The target is tRNA_anti-like, from a Flavobacteriales bacterium.

Target sequence: MKRIVILIALLALVGGGWYAWREYNRTAAPTGELEAAETIEAAALLQAYTADESAANARFNGKVLLVSGTVREVKAPENGLVDVVLETGDPLAGVVCQFAQADAPASLTAGTPVRIKGISTGLLLDVVLQRCAIVE

Starting nanobody, numbered sequentially along the chain: QVQLQESGGGLVQAGGSLRLSCAASGSNLNLNIMGWYRQAPGKLRELVAAIFRDGEAIYADSVKGRFTISRDNAKNTVYLQMNSLKAEDTAVYYCNANRITKSDVESYWGQGTQVTVSS

Here is the predicted structure of the unmutated complex.
Amino acid sequence: MKRIVILIALLALVGGGWYAWREYNRTAAPTGELEAAETIEAAALLQAYTADESAANARFNGKVLLVSGTVREVKAPENGLVDVVLETGDPLAGVVCQFAQADAPASLTAGTPVRIKGISTGLLLDVVLQRCAIVE
Amino acid sequence: QVQLQESGGGLVQAGGSLRLSCAASGSNLNLNIMGWYRQAPGKLRELVAAIFRDGEAIYADSVKGRFTISRDNAKNTVYLQMNSLKAEDTAVYYCNANRITKSDVESYWGQGTQVTVSS
């Protein structure tokens, strides 16, 4: 009885470990190829988080968003990442779109209208999207 | 290369309307974003409106409700309908088009068309 229970538990741990390892090694689709859960303007996205952060977390966090807006700033590359900040109408807060440096458009400048897919991680000082891609 | 040709500018009284047009010609006319910027004397160039290939548009706050941007993808042409014009709308209006890919942005500009709104 005890040996059978221990064997079942070990098989569950091995099966769970194999499943987790398989999911980890599966090639993730580039964010640009994923279907967006919602399309939203950058100003509206920030407003949603500032109006009710708990509701916005439930609505957006972990989801692919298609965010439209104009570029406020393209920050210099740091640690292999490029941050593109979108205008929101709030000079103190923006939507930060974080790109892998290889995925960031080389000639993107302030004032350019864009659509960016990214995975929302929530509001810190800014709303942060990760794994961003430019939408053509 | 892409060439942009604006038309429809001119002199109009306050409260009046104008419609700007911009036709793109040349090669590689897969232009994801088309739009209008304006520059008044002594001011920085500012975005007025932009429209994506699928018809989604963004507007400057100062023109929301008064201006409407549209595009005809078959003609590679963007339009700006400007209603309820104010003296503050007086500027040179520039057509802009962007071909945006994963890793690059190619930006094209027209020569500009003068819009003058008189009292």

The structures here are computed rather than measured, so every effect on binding is a prediction.

## Design 1: F52L

The first substitution is F52L, and predicted binding worsens. In the parent, the starting nanobody, Phe52 of CDR2 lays its ring against the target's Val114 and Arg115, both in a strand. Leucine is still hydrophobic, but it is smaller and has no flat face, and with it the complex cannot be modeled reliably. Hydrophobicity alone seems insufficient here, and Phe52 stays.

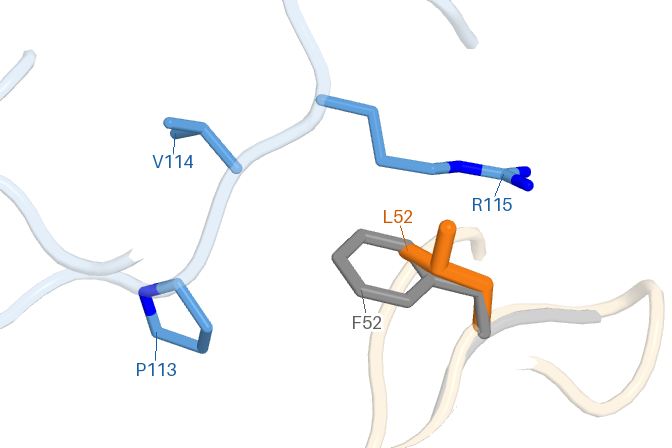
F52L laid onto the parent's pose near target Pro113, Val114 and Arg115, with the old side chain in gray, the new one in orange and the target's residues in blue. Throughout, dashed lines are the polar contacts of just the one model drawn; the discussion ignores those that don't recur across predictions.

## Design 2: N98L

With N98L the binder is modified in CDR3, and its computed affinity holds about steady. Asn98 only grazes the target's Pro113, whereas leucine rests properly against it. Further along the loop, however, the binder's Val105 loses its contact with target Leu108. The gain and the loss may cancel, and the parent is unchanged.

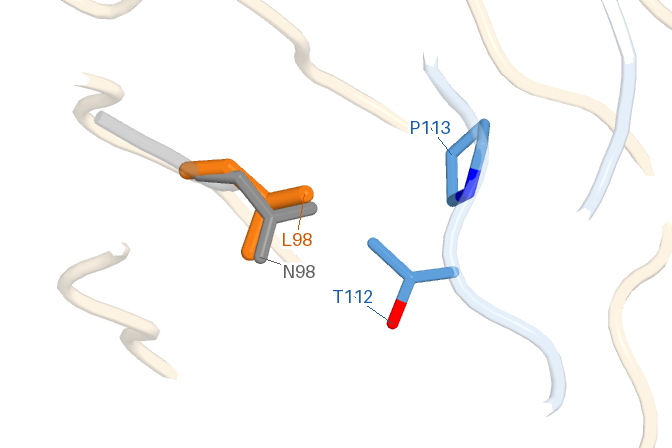
N98L beside target Thr112 and Pro113.

## Design 3: F52Q+S103W

Next comes F52Q+S103W, and modeled binding drops. Glutamine replaces the ring that covers target Val114 and Arg115 with a flexible, polar side chain. Tryptophan adds bulk in CDR3, where the binder's Ser103 makes a backbone-to-backbone hydrogen bond with Ala106 in a target loop. No dependable pose emerges, and either substitution could be responsible. Neither is kept.

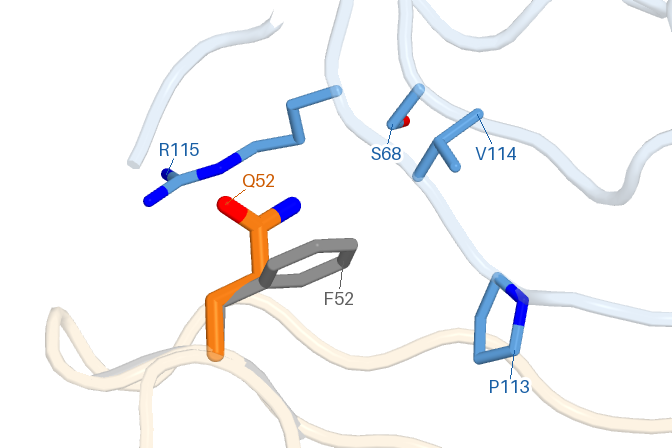
F52Q laid onto the parent's pose, with target Ser68, Pro113, Val114 and Arg115.

## Design 4: I58R

The I58R variant is predicted to be a worse binder than the parent. Ile58, in CDR2, lies against the target's Gly69. Glycine has no side chain, so this is a close approach to the strand's backbone, which suits a compact nonpolar group. A long, charged arginine probably fits that surface poorly, although the variant's position on the target is too uncertain to tell. Ile58 stays.

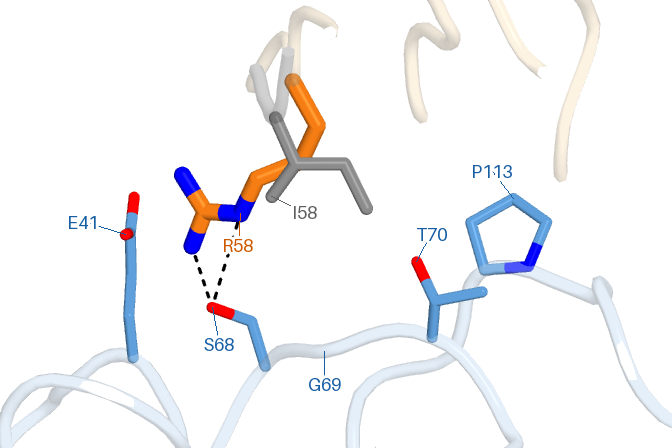
I58R with target Glu41, Ser68, Gly69, Thr70 and Pro113.

## Design 5: I100R

I100R leaves the binder with a lower expected affinity. In the parent, Ile100 of CDR3 meets the target's Ile134, a simple pairing of hydrophobic side chains in a loop region. Arginine would bring a charge to that contact, and the cost of stripping water from it is a plausible explanation. The model finds no convincing arrangement for this complex, and the parent stands.

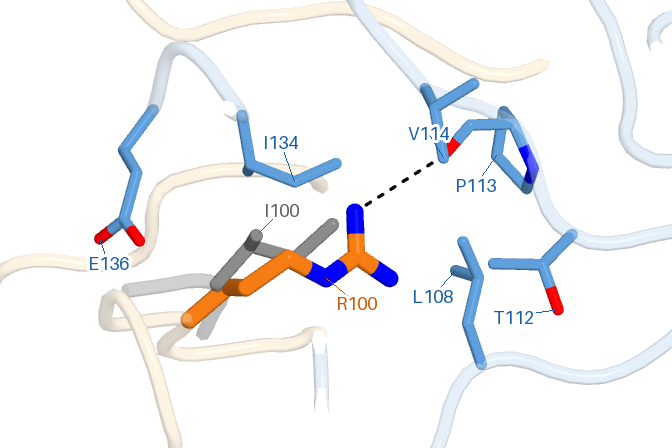
I100R with target Leu108, Thr112, Pro113, Val114, Ile134 and Glu136.

## Design 6: F52W

Here the substitution is F52W, and predicted binding improves greatly. Tryptophan keeps the contacts that phenylalanine makes with target Val114 and Arg115 and also lies against Pro113. Proline rings and arginine side chains both sit well on aromatic faces, and the broader indole probably covers this stretch of strand more fully. This design becomes the parent.

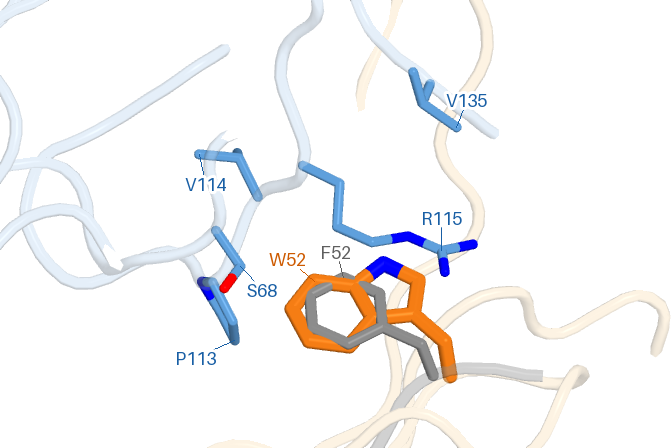
F52W with target Ser68, Pro113, Val114, Arg115 and Val135.

## Design 7: D54R

D54R alters the charge of CDR2, and computed affinity falls sharply. The binder's Asp54 forms a salt bridge with the target's Arg115, the same residue that Trp52 leans on. Arginine cannot make that bridge and would set one positive charge against another. This is the likely reason the complex no longer settles into a credible pose. Asp54 is retained.

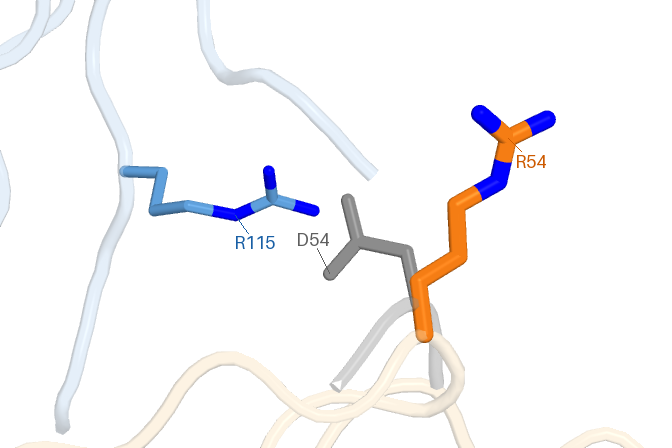
D54R beside target Arg115.

## Design 8: N98K

With N98K, modeled binding rises. Asn98 makes only glancing contact with target Thr112 and Pro113, while lysine lies along both. No salt bridge appears for it, so the benefit may come from its slender hydrocarbon stem, with the charged tip free to stay in water.

Other contacts form as well: the binder's Glu56 now rests against target Arg115, its Ile58 against Pro113 and its Val105 against Ser107. That suggests a closer fit across the interface. Lys98 joins Trp52 in the new parent.

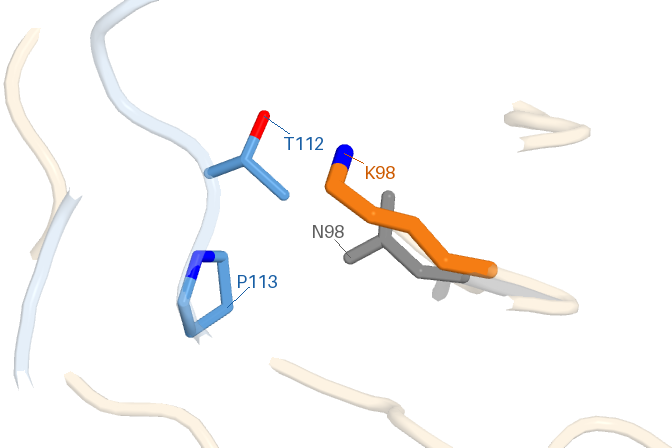
N98K beside target Thr112 and Pro113.

## Design 9: W52D

The W52D variant is predicted to bind far less well than the parent. Trp52 spans target Pro113, Val114 and Arg115, whereas aspartate holds no lasting contact with the target, and the nanobody takes up a different pose. An acid near Arg115 might look attractive, but it apparently cannot stand in for a broad ring. Trp52 stays.

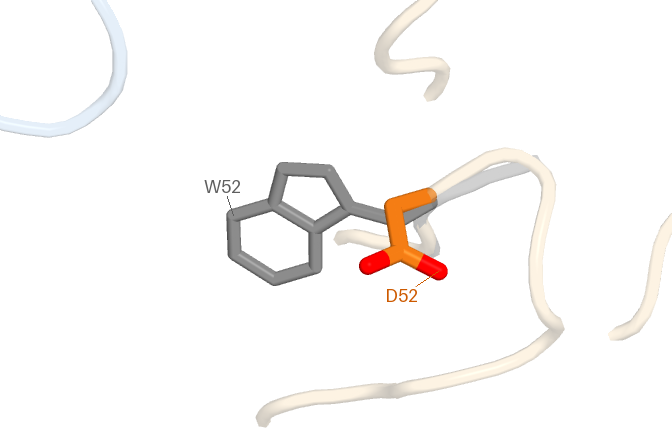
W52D, with the old binder laid onto the new pose and no target residue close enough to be drawn.

## Design 10: N32R+K102Y

N32R+K102Y makes the binder much weaker in the prediction. In the parent, Asn32 of CDR1 sits against the target's Glu136, and Lys102 of CDR3 brushes target Asp103, Ala104, Pro105 and Glu136. The pair of substitutions adds a positive charge at one site, removes one at the other, and enlarges both side chains. With no trustworthy pose to inspect, I cannot separate their effects. Both are discarded.

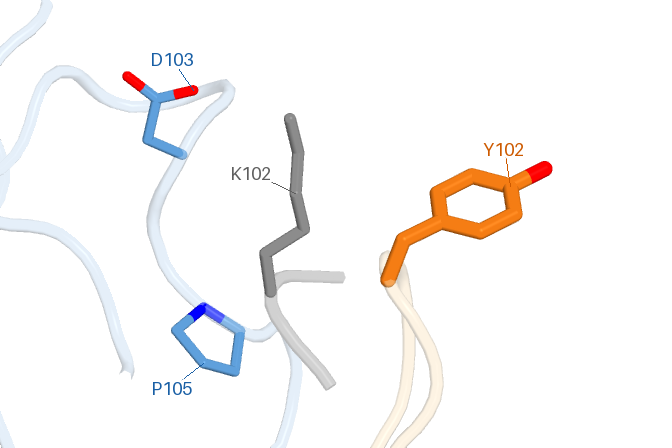
K102Y laid onto the parent's pose, near target Asp103 and Pro105.

## Design 11: I33F

The substitution this time is I33F, and predicted binding worsens greatly. Ile33, in CDR1, touches the target's Pro113, which is also contacted by the binder's Trp52, Ile58 and Lys98. An aromatic ring often suits proline, but with so many neighbors there is probably no room for one here. The variant cannot be placed on the target with any assurance, and the parent is kept.

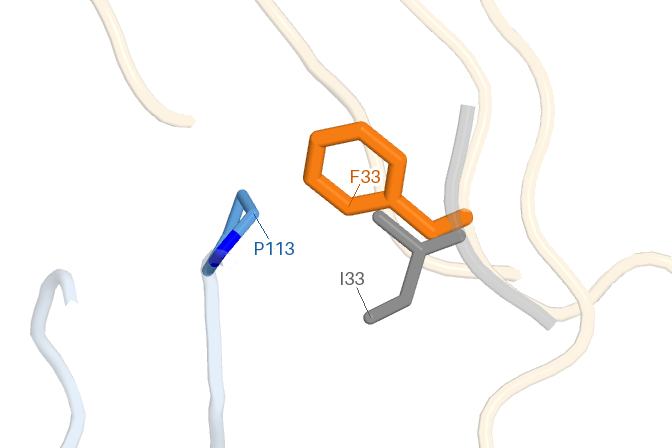
I33F beside target Pro113.

## Design 12: K98R

Through K98R the binder exchanges one basic residue for another, and its computed affinity falls. Arginine touches target Thr112 and Pro113 just as lysine does, but the binder's Asn32 loses its contact with target Glu136. The wider guanidinium group may shift the neighboring loops a little. Positive charge alone does not seem to account for lysine's advantage, and Lys98 remains.

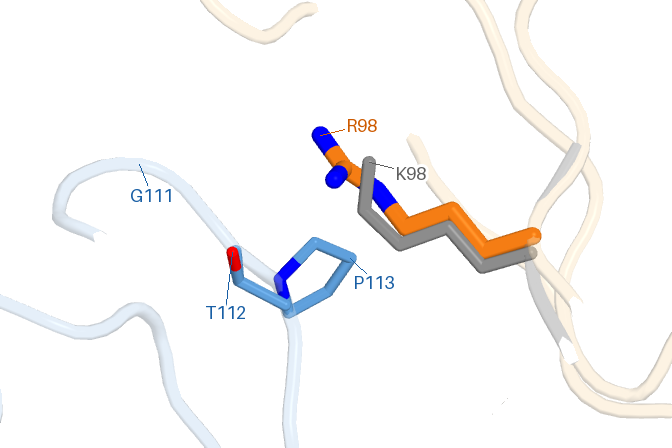
K98R with target Gly111, Thr112 and Pro113.

## Design 13: W52F

W52F restores the original ring, and modeled binding drops steeply. In this background, phenylalanine reaches target Pro113, Val114 and Arg115, as tryptophan does. The binder's Glu56 stops resting against Arg115 but gains a hydrogen bond to target Ser68, and its Lys102 gains a backbone hydrogen bond to target Glu136.

These contacts do not explain so large a loss. My inference is that the area of the ring matters more than which residues it reaches. Trp52 stays.

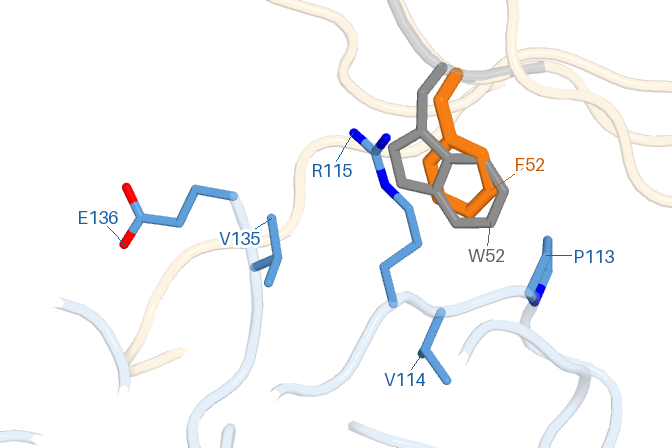
W52F with target Pro113, Val114, Arg115, Val135 and Glu136.

## Design 14: E56D+S103E

The E56D+S103E variant is predicted to be a better binder than the parent. In CDR2, Asp56 keeps both the close contact and the salt bridge that Glu56 makes with target Arg115. In CDR3, Glu103 keeps the backbone hydrogen bond from Ser103 to target Ala106.

Since the contacts are the same, they leave the gain unexplained. A shorter acid might hold the bridge with less loss of flexibility, but neither substitution is tested alone, so neither can take the credit. Both pass into the new parent.

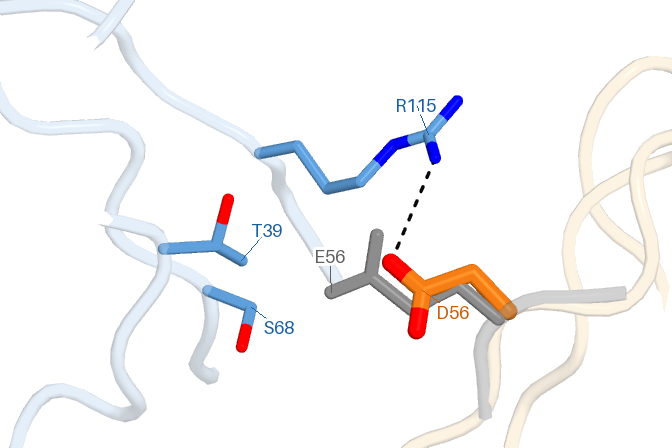
E56D with target Thr39, Ser68 and Arg115.

## Design 15: L31F

L31F leaves the binder's expected affinity about where it is. Although position 31 belongs to CDR1, neither leucine nor phenylalanine makes a persistent contact with the target. The larger side chain presumably has nothing to gain or disturb at the interface. The parent keeps Leu31.

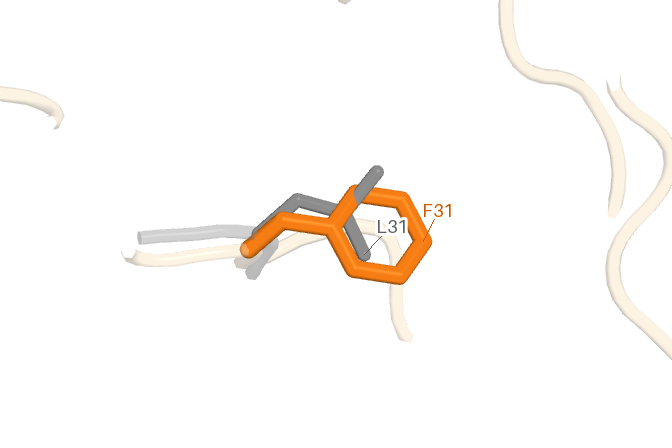
L31F, with no target residue close enough to be drawn.

## Design 16: I33V

Now the substitution is I33V, and predicted binding improves. Valine touches target Pro113 as isoleucine does, keeping the branched, nonpolar shape with one carbon fewer. No new contact accounts for the gain. Taken with the large loss for phenylalanine, it suggests a tight space, where a smaller residue lets its neighbors settle around the proline. Val33 is carried forward in the new parent.

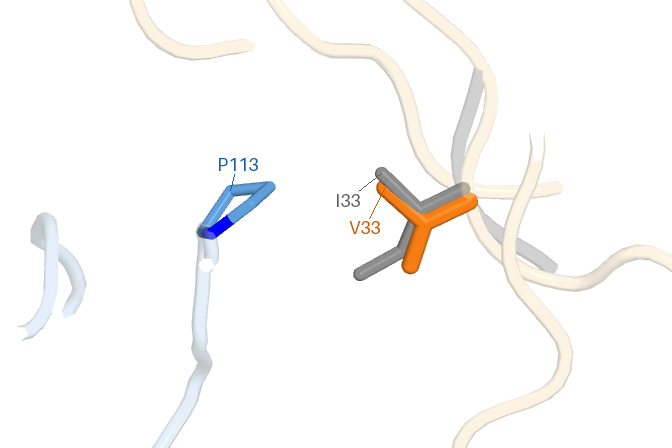
I33V beside target Pro113.

## Design 17: K102R+V105A

With K102R+V105A the binder changes in CDR3, and its computed affinity falls sharply. Like Lys102, Arg102 only skims target Asp103, Ala104, Pro105 and Glu136, and it adds a faint contact with target Ala102. The binder's Val105 lies against target Ser107 and Leu108, whereas alanine reaches only Leu108. Thinner coverage of that loop is a plausible cost, but the arginine could contribute too. Neither substitution is kept.

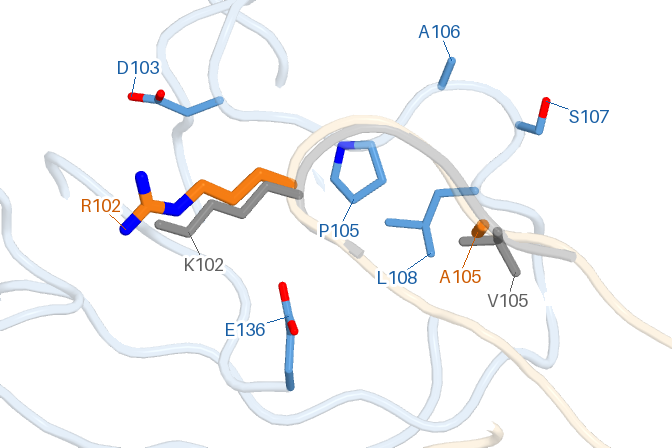
K102R+V105A with target Asp103, Pro105, Ala106, Ser107, Leu108 and Glu136.

## Design 18: T101I

The T101I variant is predicted to be a far poorer binder than the parent. Thr101, in CDR3, lightly touches target Pro105 and Glu136, and isoleucine maintains no contact with the target. The loss of such slight contacts hardly explains the result. Threonine's hydroxyl may help shape the loop or suit a wet, polar edge, but that is conjecture. Thr101 stays.

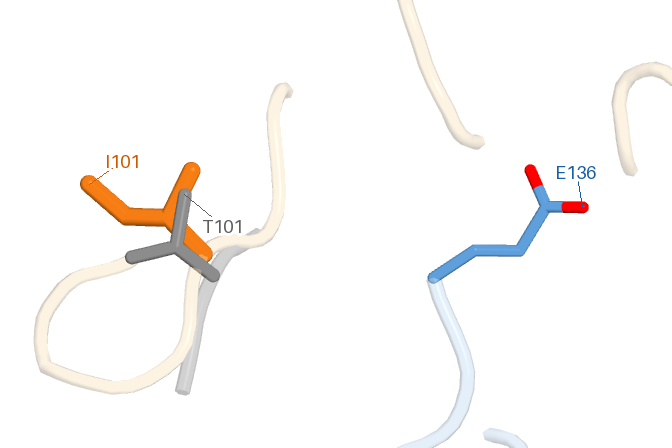
T101I near target Glu136.

## What the target wants

The best design overall is design 16, which carries I33V+F52W+E56D+N98K+S103E. Its interface is modeled with confidence, and it is predicted to bind far better than the starting nanobody.

Final sequence: QVQLQESGGGLVQAGGSLRLSCAASGSNLNLNVMGWYRQAPGKLRELVAAIWRDGDAIYADSVKGRFTISRDNAKNTVYLQMNSLKAEDTAVYYCNAKRITKEDVESYWGQGTQVTVSS

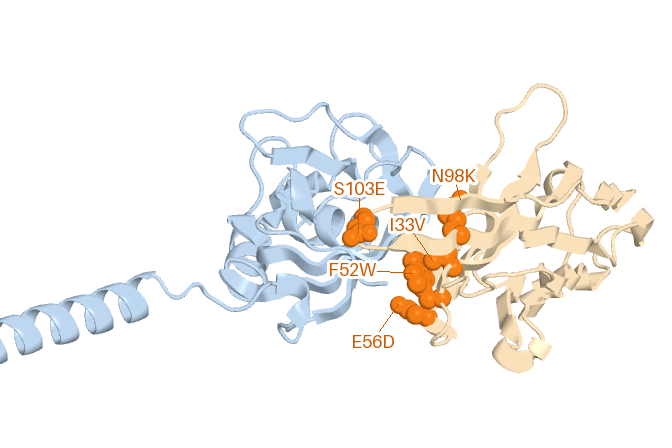
The whole final complex, with the target in pale blue, the binder in pale orange and the side chains that differ from the start as orange spheres.

The predictions favor a binder built around the target strand from Gly111 to Arg115. Binder position 52 wants a broad aromatic ring across Pro113, Val114 and Arg115, and tryptophan is the best of those tried. Around Pro113, the preference is for a small branched residue at 33 and a slender lysine at 98, alongside the binder's Ala50 and Ile58, the latter also covering target Gly69. Target Arg115 is met by acids at binder positions 54 and 56.

The binder's CDR3 holds the target loop from Ala106 to Leu108, through the backbone of Glu103, hydrogen bonds from Asp104 to target Ser107, and the side chain of Val105. From the framework, Tyr37 hydrogen-bonds to the backbone of target Gly111 and Lys64 forms a salt bridge with target Glu41, though neither is tested by substitution.

The predictions argue against a smaller or polar residue at binder position 52, a bulky ring at 33, arginine at 54, 58, 98 or 100, and isoleucine at 101. The paired substitutions involving Lys102 also fare badly, without showing which member is at fault. Across the interface, the favored side chain is the one sized to its site, broad at 52 and compact at 33.